A helical minibinder against an anti-sigma factor antagonist, mutation by mutation

The binder covered a mostly helical face of an anti-sigma factor antagonist from an unclassified Planctomycetota bacterium, a surface of leucines, valines and a tryptophan edged by serines, histidines and arginines. Two helices of the 68-residue binder lay across it. The effects described here were judged at the interfaces of computed structures, and neither structures nor outcomes were measured.

Target sequence, possibly one domain of the protein: MEIHEHPCNVEGVTLLTLDGGLDHTNTDGFAEKMENLLQQGTPRVVLDLGRLTYASSWGLAALVRLHHHYRARGGQIAFANLHSAVATLLRVTHLDRLFDLYPTVAEALAHVTPRPADEKAE

Starting binder: SPSEEEEEEEIERMLRKLARGFIEVAKFLLAEGASEKDIKKLLKIFLSDVGENPEKFEKILAEALAEQ

Structure prediction before any mutation:
């Protein structure tokens, strides 16, 4: 599984794309990267999951742990653009009630960004 | 043989890690109002990932729950 960081136009938010499958061979490496981001003061992350075609139980457990850990430190993980197989997995496990899921990266970015009051004056 | 023993120890380590993961997910779901039926569904999904080791996973899970 490959993890790519992309520039985004939202200050204080990290945008990551996951490409491949999340299983027992790569879950520890993924979790370590996410923990490092949290420790570096990047408490808001958008995960683009459009190229994540598979998540095992190992992956699900890691996502739940990361969600909790981020929230405990005032952070957030938003999940965007889910591939249908992963979306179905979250739905049948009821984890879609726990996670912050958005149809698109743009919607996820808008959610994790506070709206400045002066933005409404424009 | 030592290689067979090392393989068995690795399987047990992996299953213990997965069992702790299951417990953490189940705790979050229960806190959000999930039913025992929902937890049974979650368990079936985890069991599908343990290959030829479902009975060993269930034993390890029971041991981990007793430690809670």
């Amino acid at each position: 599984m490959e993890i790519h960081e992309h520039p985004c136009n939202v200050e204080g938010v990290t945008l990551l794309t996951l490409d491949g499958g999340l299983d027992h061979t790569n879950t520890d490496g993924f979790a370590e990267k996410m923990e490092n981001l949290l420790q570096q003061g990047t408490p808001r992350v958008v995960l683009d999951l459009g190229r994540l075609t598979y998540a095992s139980s190992w992956g699900l457990a890691a996502l739940v742990r990361l969600h909790h850990h981020y929230r405990a430190r005032g952070g957030q993980i938003a999940f965007a653009n889910l591939h249908s197989a992963v979306a179905t997995l979250l739905r049948v496990t009821h984890l879609d009630r726990l996670f912050d899921l958005y149809p698109t990266v743009a919607e996820a970015l808008a959610h994790v960004t506070p709206r400045p009051a002066d933005e409404k004056a424009e | 043989s030592p290689s067979e023993e090392e393989e068995e120890e690795e399987i047990e380590r992996m299953l213990r890690k997965l069992a702790r993961g299951f417990i953490e997910v189940a705790k979050f779901l229960l806190a959000e109002g999930a039913s025992e039926k929902d937890i049974k569904k979650l368990l079936k999904i985890f069991l599908s990932d343990v290959g030829e080791n479902p009975e060993k996973f269930e034993k390890i899970l029971a041991e981990a729950l007793a430690e809670q």

Initially, the binder's first helix ran from target H24 and D28, past W58 and A61, to H68 and L98. Its second helix covered target S56, S57, L89, T93 and H94. Every mutation below was made in the binder, and each mutant was compared with the reference, the best design up to that point.

I45→V was predicted to improve binding. In the second helix, isoleucine had rested against target L89 and made a backbone hydrogen bond to S57. Valine gave up that bond, kept L89 and added target T93, suggesting that the shorter branched side chain settled better here. This mutant became the reference.

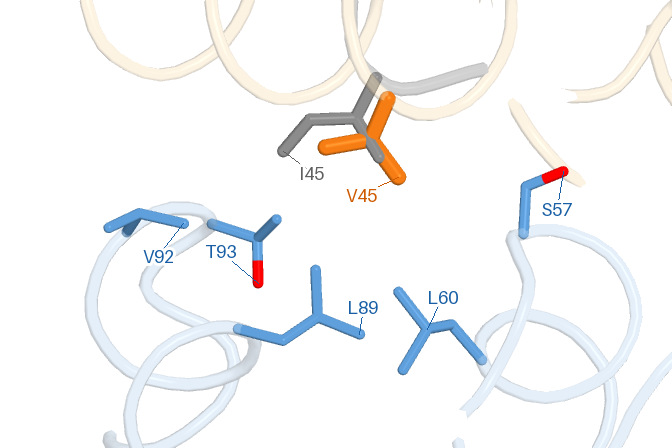
I45→V near target S57, L89 and T93, with the old side chain gray, the new one orange and target residues blue. Here and below, any dashes link polar atoms that lie close in one sampled model; the text follows the consensus of the predictions, so the two can differ.

K17→R/L18→I, in the first helix, was predicted to bind more weakly. Arginine preserved the salt bridge to target D28 and reached W58, while isoleucine kept leucine's contact with W58 but lost S57. Binder M14 also left target H24, and binder F28 left target L98. Those losses may have outweighed the gain, and the pair was dropped.

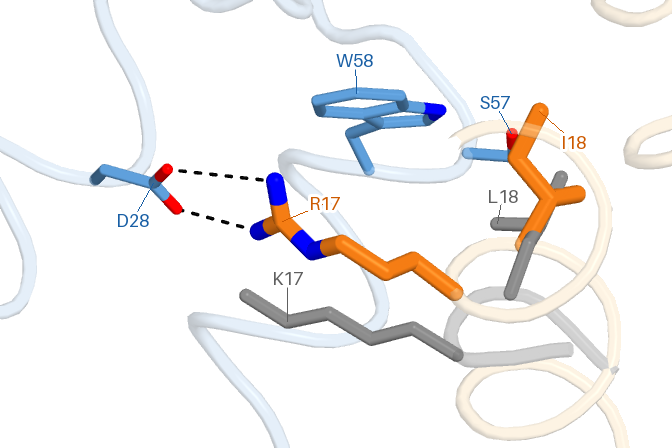
K17→R/L18→I with target D28, S57 and W58.

V25→A was predicted to impair binding. Valine, in the first helix, had touched target A61 and V64, whereas alanine reached only V64. Binder F46 picked up A61, but this apparently did not make up for the lost hydrophobic bulk. Valine stayed.

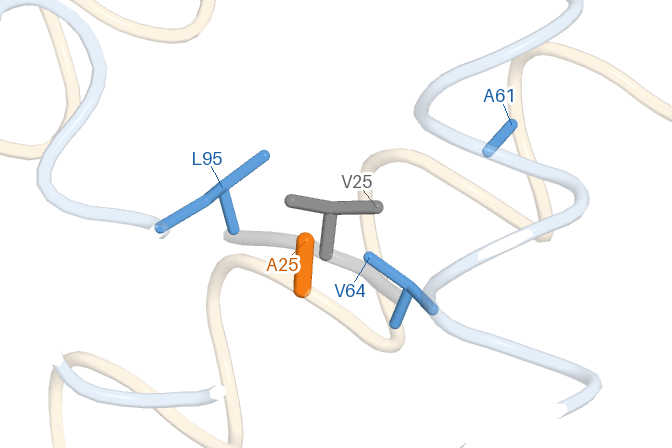
V25→A facing target A61, V64 and L95.

For V25→I/F28→Y, the prediction was weaker binding. Isoleucine added target L60 to valine's contacts, and binder D49 gained a hydrogen bond to target Y54. Tyrosine held target H68 and L98 but lost phenylalanine's contact with V64. The larger pair may have fitted less comfortably, and neither mutation was kept.

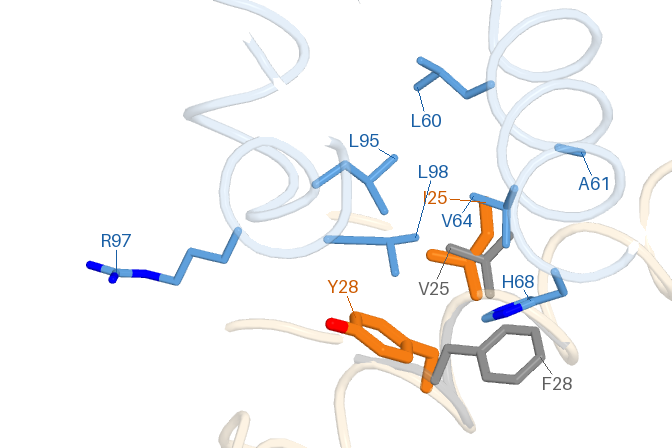
V25→I/F28→Y among target L60, A61, V64, H68 and L98.

G21→N was predicted to bind more tightly. Glycine, lacking a side chain, had only grazed target A61 and R65 from the first helix. Asparagine lay against A61 and hydrogen-bonded to R65, its amide a natural partner for arginine. That probably outweighed the contacts lost between binder L18 and target S57 and between binder D49 and target S56. The mutation entered the reference.

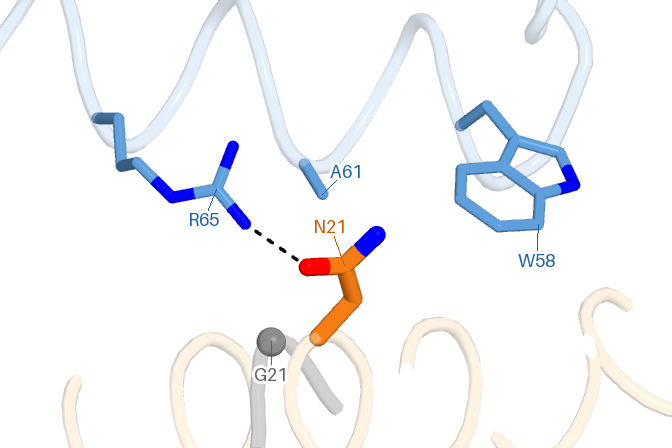
G21→N beside target W58, A61 and R65.

V25→E/K41→W was predicted to impair binding severely, and the mutant could not be placed reliably on the target. Valine had sat against target A61 and V64, a nonpolar spot where a carboxylate would be costly to bury. K41, in the second helix, had only skimmed target V92 and H94. The buried charge seemed the likelier cause, though tryptophan's bulk could have contributed. Both were discarded.

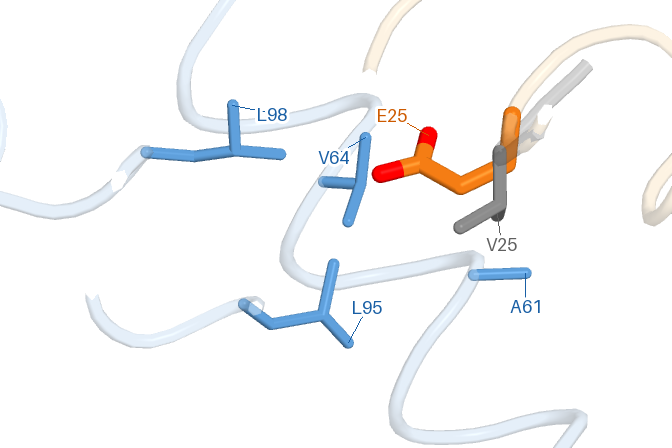
V25→E, laid onto the earlier design's pose, with target A61, V64, L95 and L98.

L18→F/D38→S was predicted to bind much more weakly. Phenylalanine retained target W58 and added S57, while binder M14 lost target H24. In the second helix, serine kept aspartate's hydrogen bond and packing with target H94 but, being uncharged, lost its salt bridge to R97. Either the missing charge or the larger ring could have been responsible, and the reference stood.

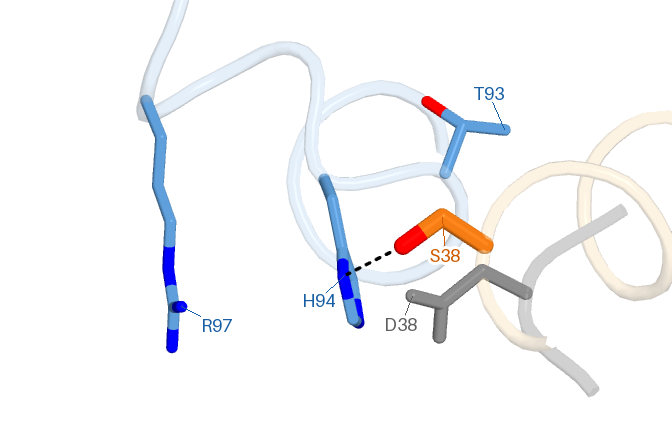
D38→S near target T93, H94 and R97.

F28→Y alone was predicted to leave binding about the same. Both rings lay against target V64 and H68, and the added hydroxyl found no new partner. This hinted that isoleucine had been the liability in V25→I/F28→Y, although the reference had since changed. Tyrosine was not adopted.

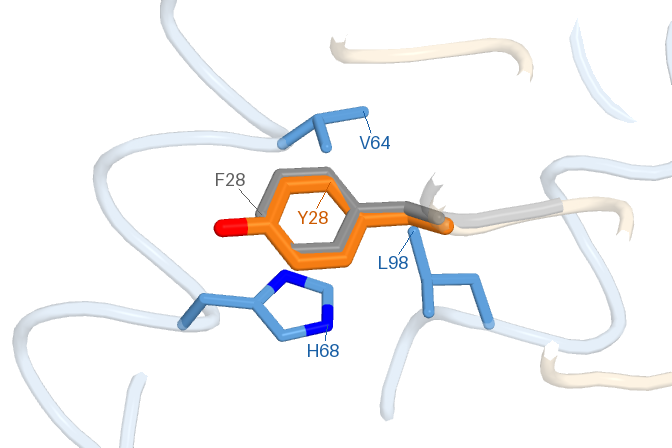
F28→Y with target V64, H68 and L98.

F28→A/E32→R was predicted to improve binding. Removing the ring left position 28 only brushing target V64, H68 and L98. At the end of the first helix, arginine kept glutamate's contact with target L98 and donated a hydrogen bond to the backbone of R97, while binder V25 gained target L95. The ring was evidently dispensable in this combination, but the mutations could not be credited separately. Both were carried forward.

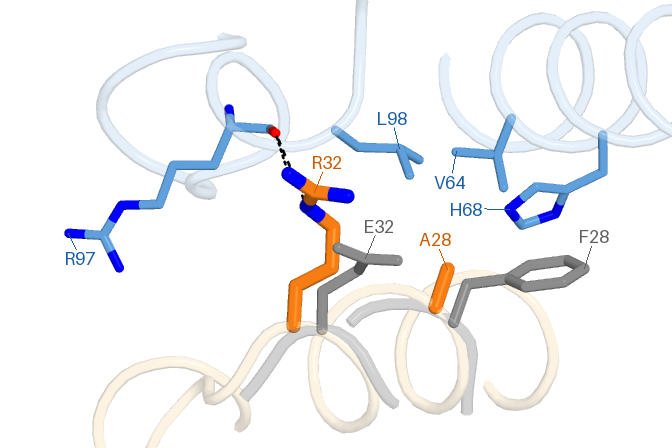
F28→A/E32→R alongside target V64, H68, R97 and L98.

With K41→T, predicted binding hardly changed. Lysine and threonine each made only glancing contact with target V92, as might be expected at the rim of an interface. Lysine remained.

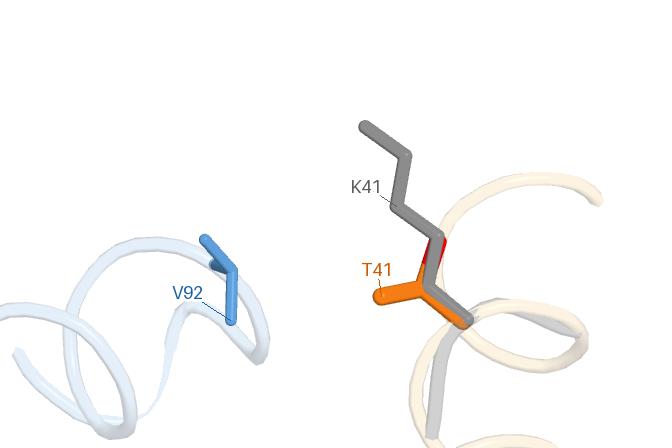
K41→T next to target V92.

L18→I was likewise predicted to make little difference. Isoleucine met target W58 as leucine had, so the tryptophan seemed to accept either aliphatic shape. This shifted suspicion for the earlier K17→R/L18→I result toward the arginine or the combination, albeit in a different background. The reference was unchanged.

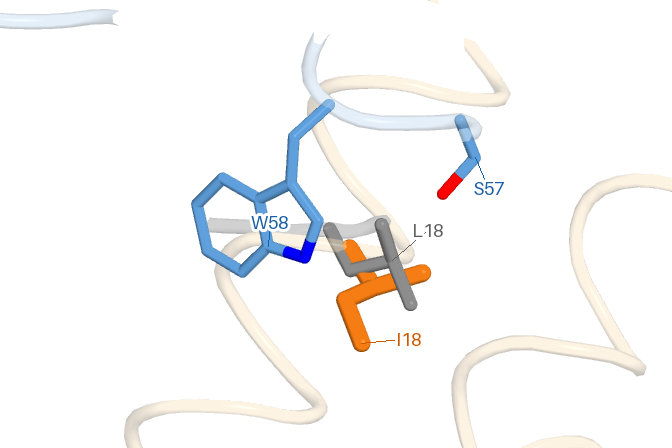
L18→I near target S57 and W58.

E24→D/L29→H was predicted to weaken binding greatly, leaving no trustworthy arrangement of the complex. In the first helix, glutamate had formed a salt bridge with target R65, and leucine had covered target H94 and L95. Aspartate might have been too short for the bridge, and histidine too polar for the leucine's place. Their effects could not be separated, and neither was retained.

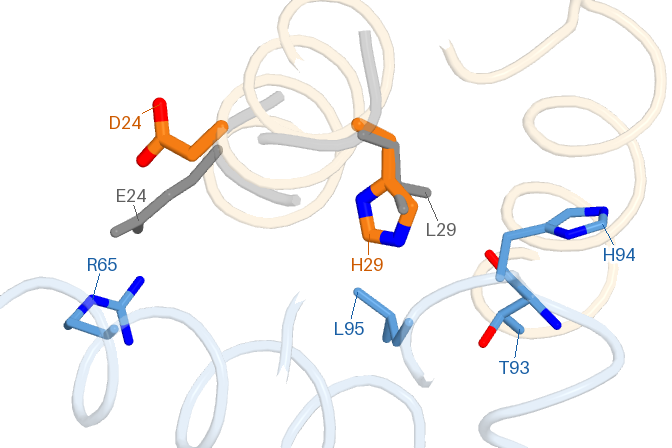
E24→D/L29→H, laid onto the earlier design's pose, with target R65, T93, H94 and L95.

F46→Y was predicted to bind far more weakly, with no dependable docked structure. Phenylalanine had lain against target S57 from the second helix. Since tyrosine adds only a hydroxyl, the site may have lacked room or a hydrogen-bond partner for it, though that one contact did not explain so large an effect. Phenylalanine stayed.

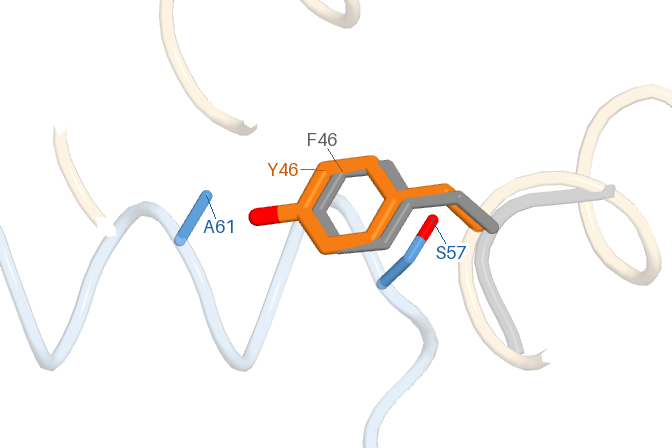
F46→Y with target S57 and A61.

V25→I alone was predicted to impair binding sharply. Isoleucine kept target A61, V64 and L95 and added L60, and binder D49 gained packing against target S57, so the contacts did not account for the decline. Since alanine had also fared worse, a plausible reading was a hollow sized closely for valine, which was kept.

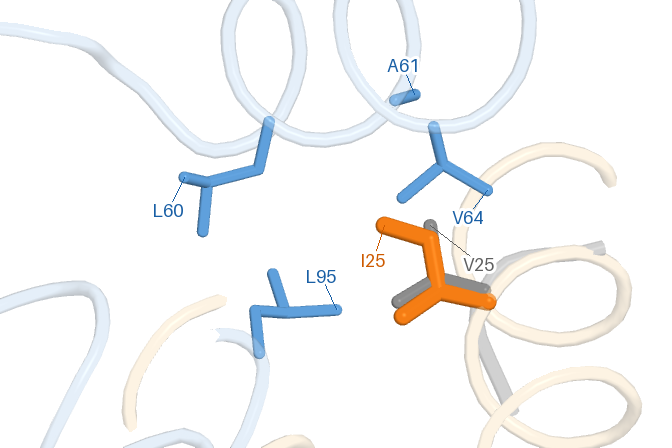
V25→I among target L60, A61, V64 and L95.

V45→H was predicted to bind much more weakly, and its position on the target became uncertain. Valine had nestled against target L89. A larger, polar ring probably suited that spot poorly, consistent with the earlier preference for valine over isoleucine. The mutant was set aside.

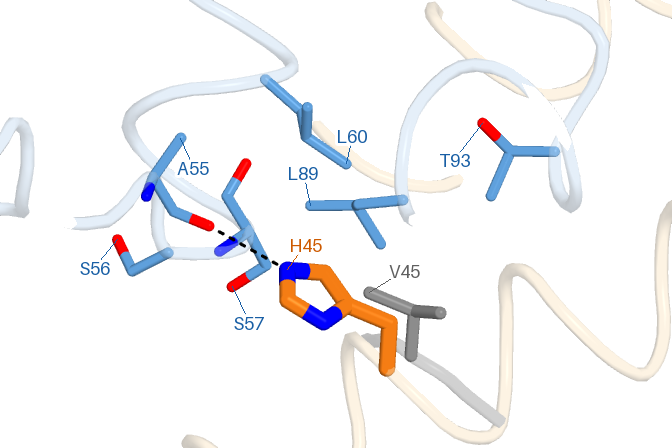
V45→H with target S56, S57, L60, L89 and T93.

For V25→M/F46→N, a large loss of binding was predicted, and no convincing complex emerged. The mutations replaced the valine against target A61, V64 and L95 with a longer chain, and the ring against target S57 with a small polar amide. Both positions had already been sensitive to single changes, so either could have been responsible. Neither mutation was kept.

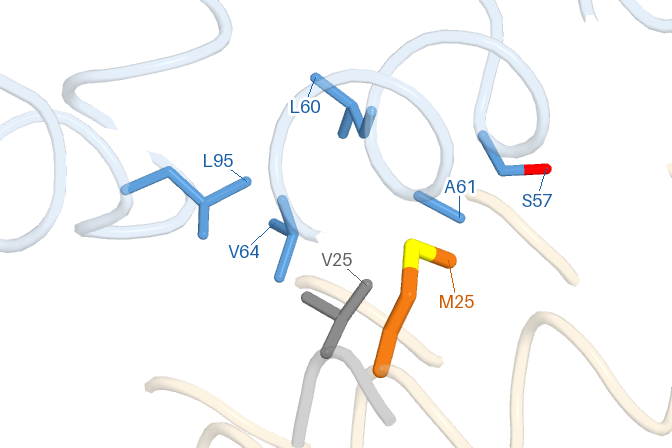
V25→M, laid onto the earlier design's pose, with target L60, A61, V64 and L95.

L18→M/L29→I was predicted to bind more tightly. Methionine still touched target W58, and isoleucine still covered target H94 and L95. The gains appeared nearby: binder R32 and the loop residue A34 each made a backbone hydrogen bond with target H94, and A34 also packed against it. Isoleucine may have let the loop settle closer, although methionine's share was unknown. The pair joined the reference.

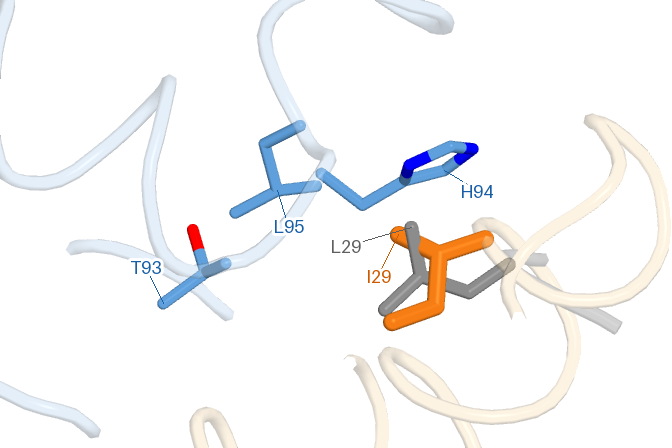
L29→I beside target T93, H94 and L95.

D38→S/D49→Q was predicted to impair binding heavily, with no reliable placement on the target. D38 had hydrogen-bonded to target H94, and D49, farther along the second helix, to both the side chain and backbone of target S57. Glutamine's extra length and lack of charge could have disrupted that arrangement, but D38→S had also appeared in an earlier, much poorer mutant. Both aspartates stayed.

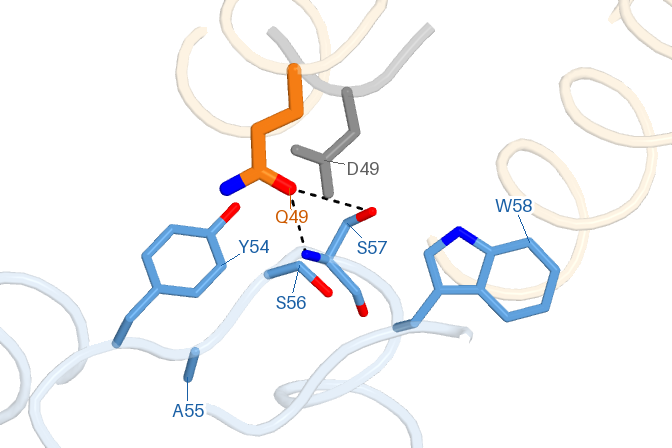
D49→Q near target Y54, S56, S57 and W58.

The best design overall carried L18→M/G21→N/V25 unchanged beside them only as a contact, with the full set of mutations being L18→M/G21→N/F28→A/L29→I/E32→R/I45→V. It was predicted to bind far more tightly than the starting binder, with a confidently modelled interface.

Final binder: SPSEEEEEEEIERMLRKMARNFIEVAKAILARGASEKDIKKLLKVFLSDVGENPEKFEKILAEALAEQ

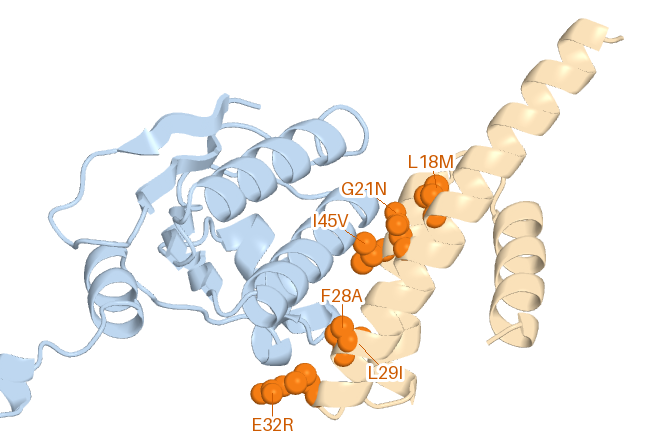
The final complex, with the target pale blue, the binder pale orange and side chains that differ from the start shown as orange spheres.

Against this target, the predictions favored closely sized hydrophobic residues at the center of the binder's face: valine at 25 against target A61, V64 and L95, valine at 45 against target L89, and phenylalanine at 46 against target S57. Binder I29 over target H94 and L95, and the untested L42 against target T93, extended that patch. Around it, the favored design placed polar partners: N21 and E24 for target R65, D49 for target S57, D38 and the backbone at 32 and 34 for target H94, and R32 for the backbone of target R97. Support for several of these came only from paired mutations.

There was more latitude at binder position 18, where leucine, isoleucine or methionine could meet target W58, and at 28 and 41. The predictions argued against resizing V25, enlarging V45 or adding a hydroxyl to F46, and less directly against polar side chains at 25 or 29 and replacement of the acids at 24, 38 and 49. They favored a snug nonpolar fit bordered by well-placed hydrogen bonds over simply touching more of the target.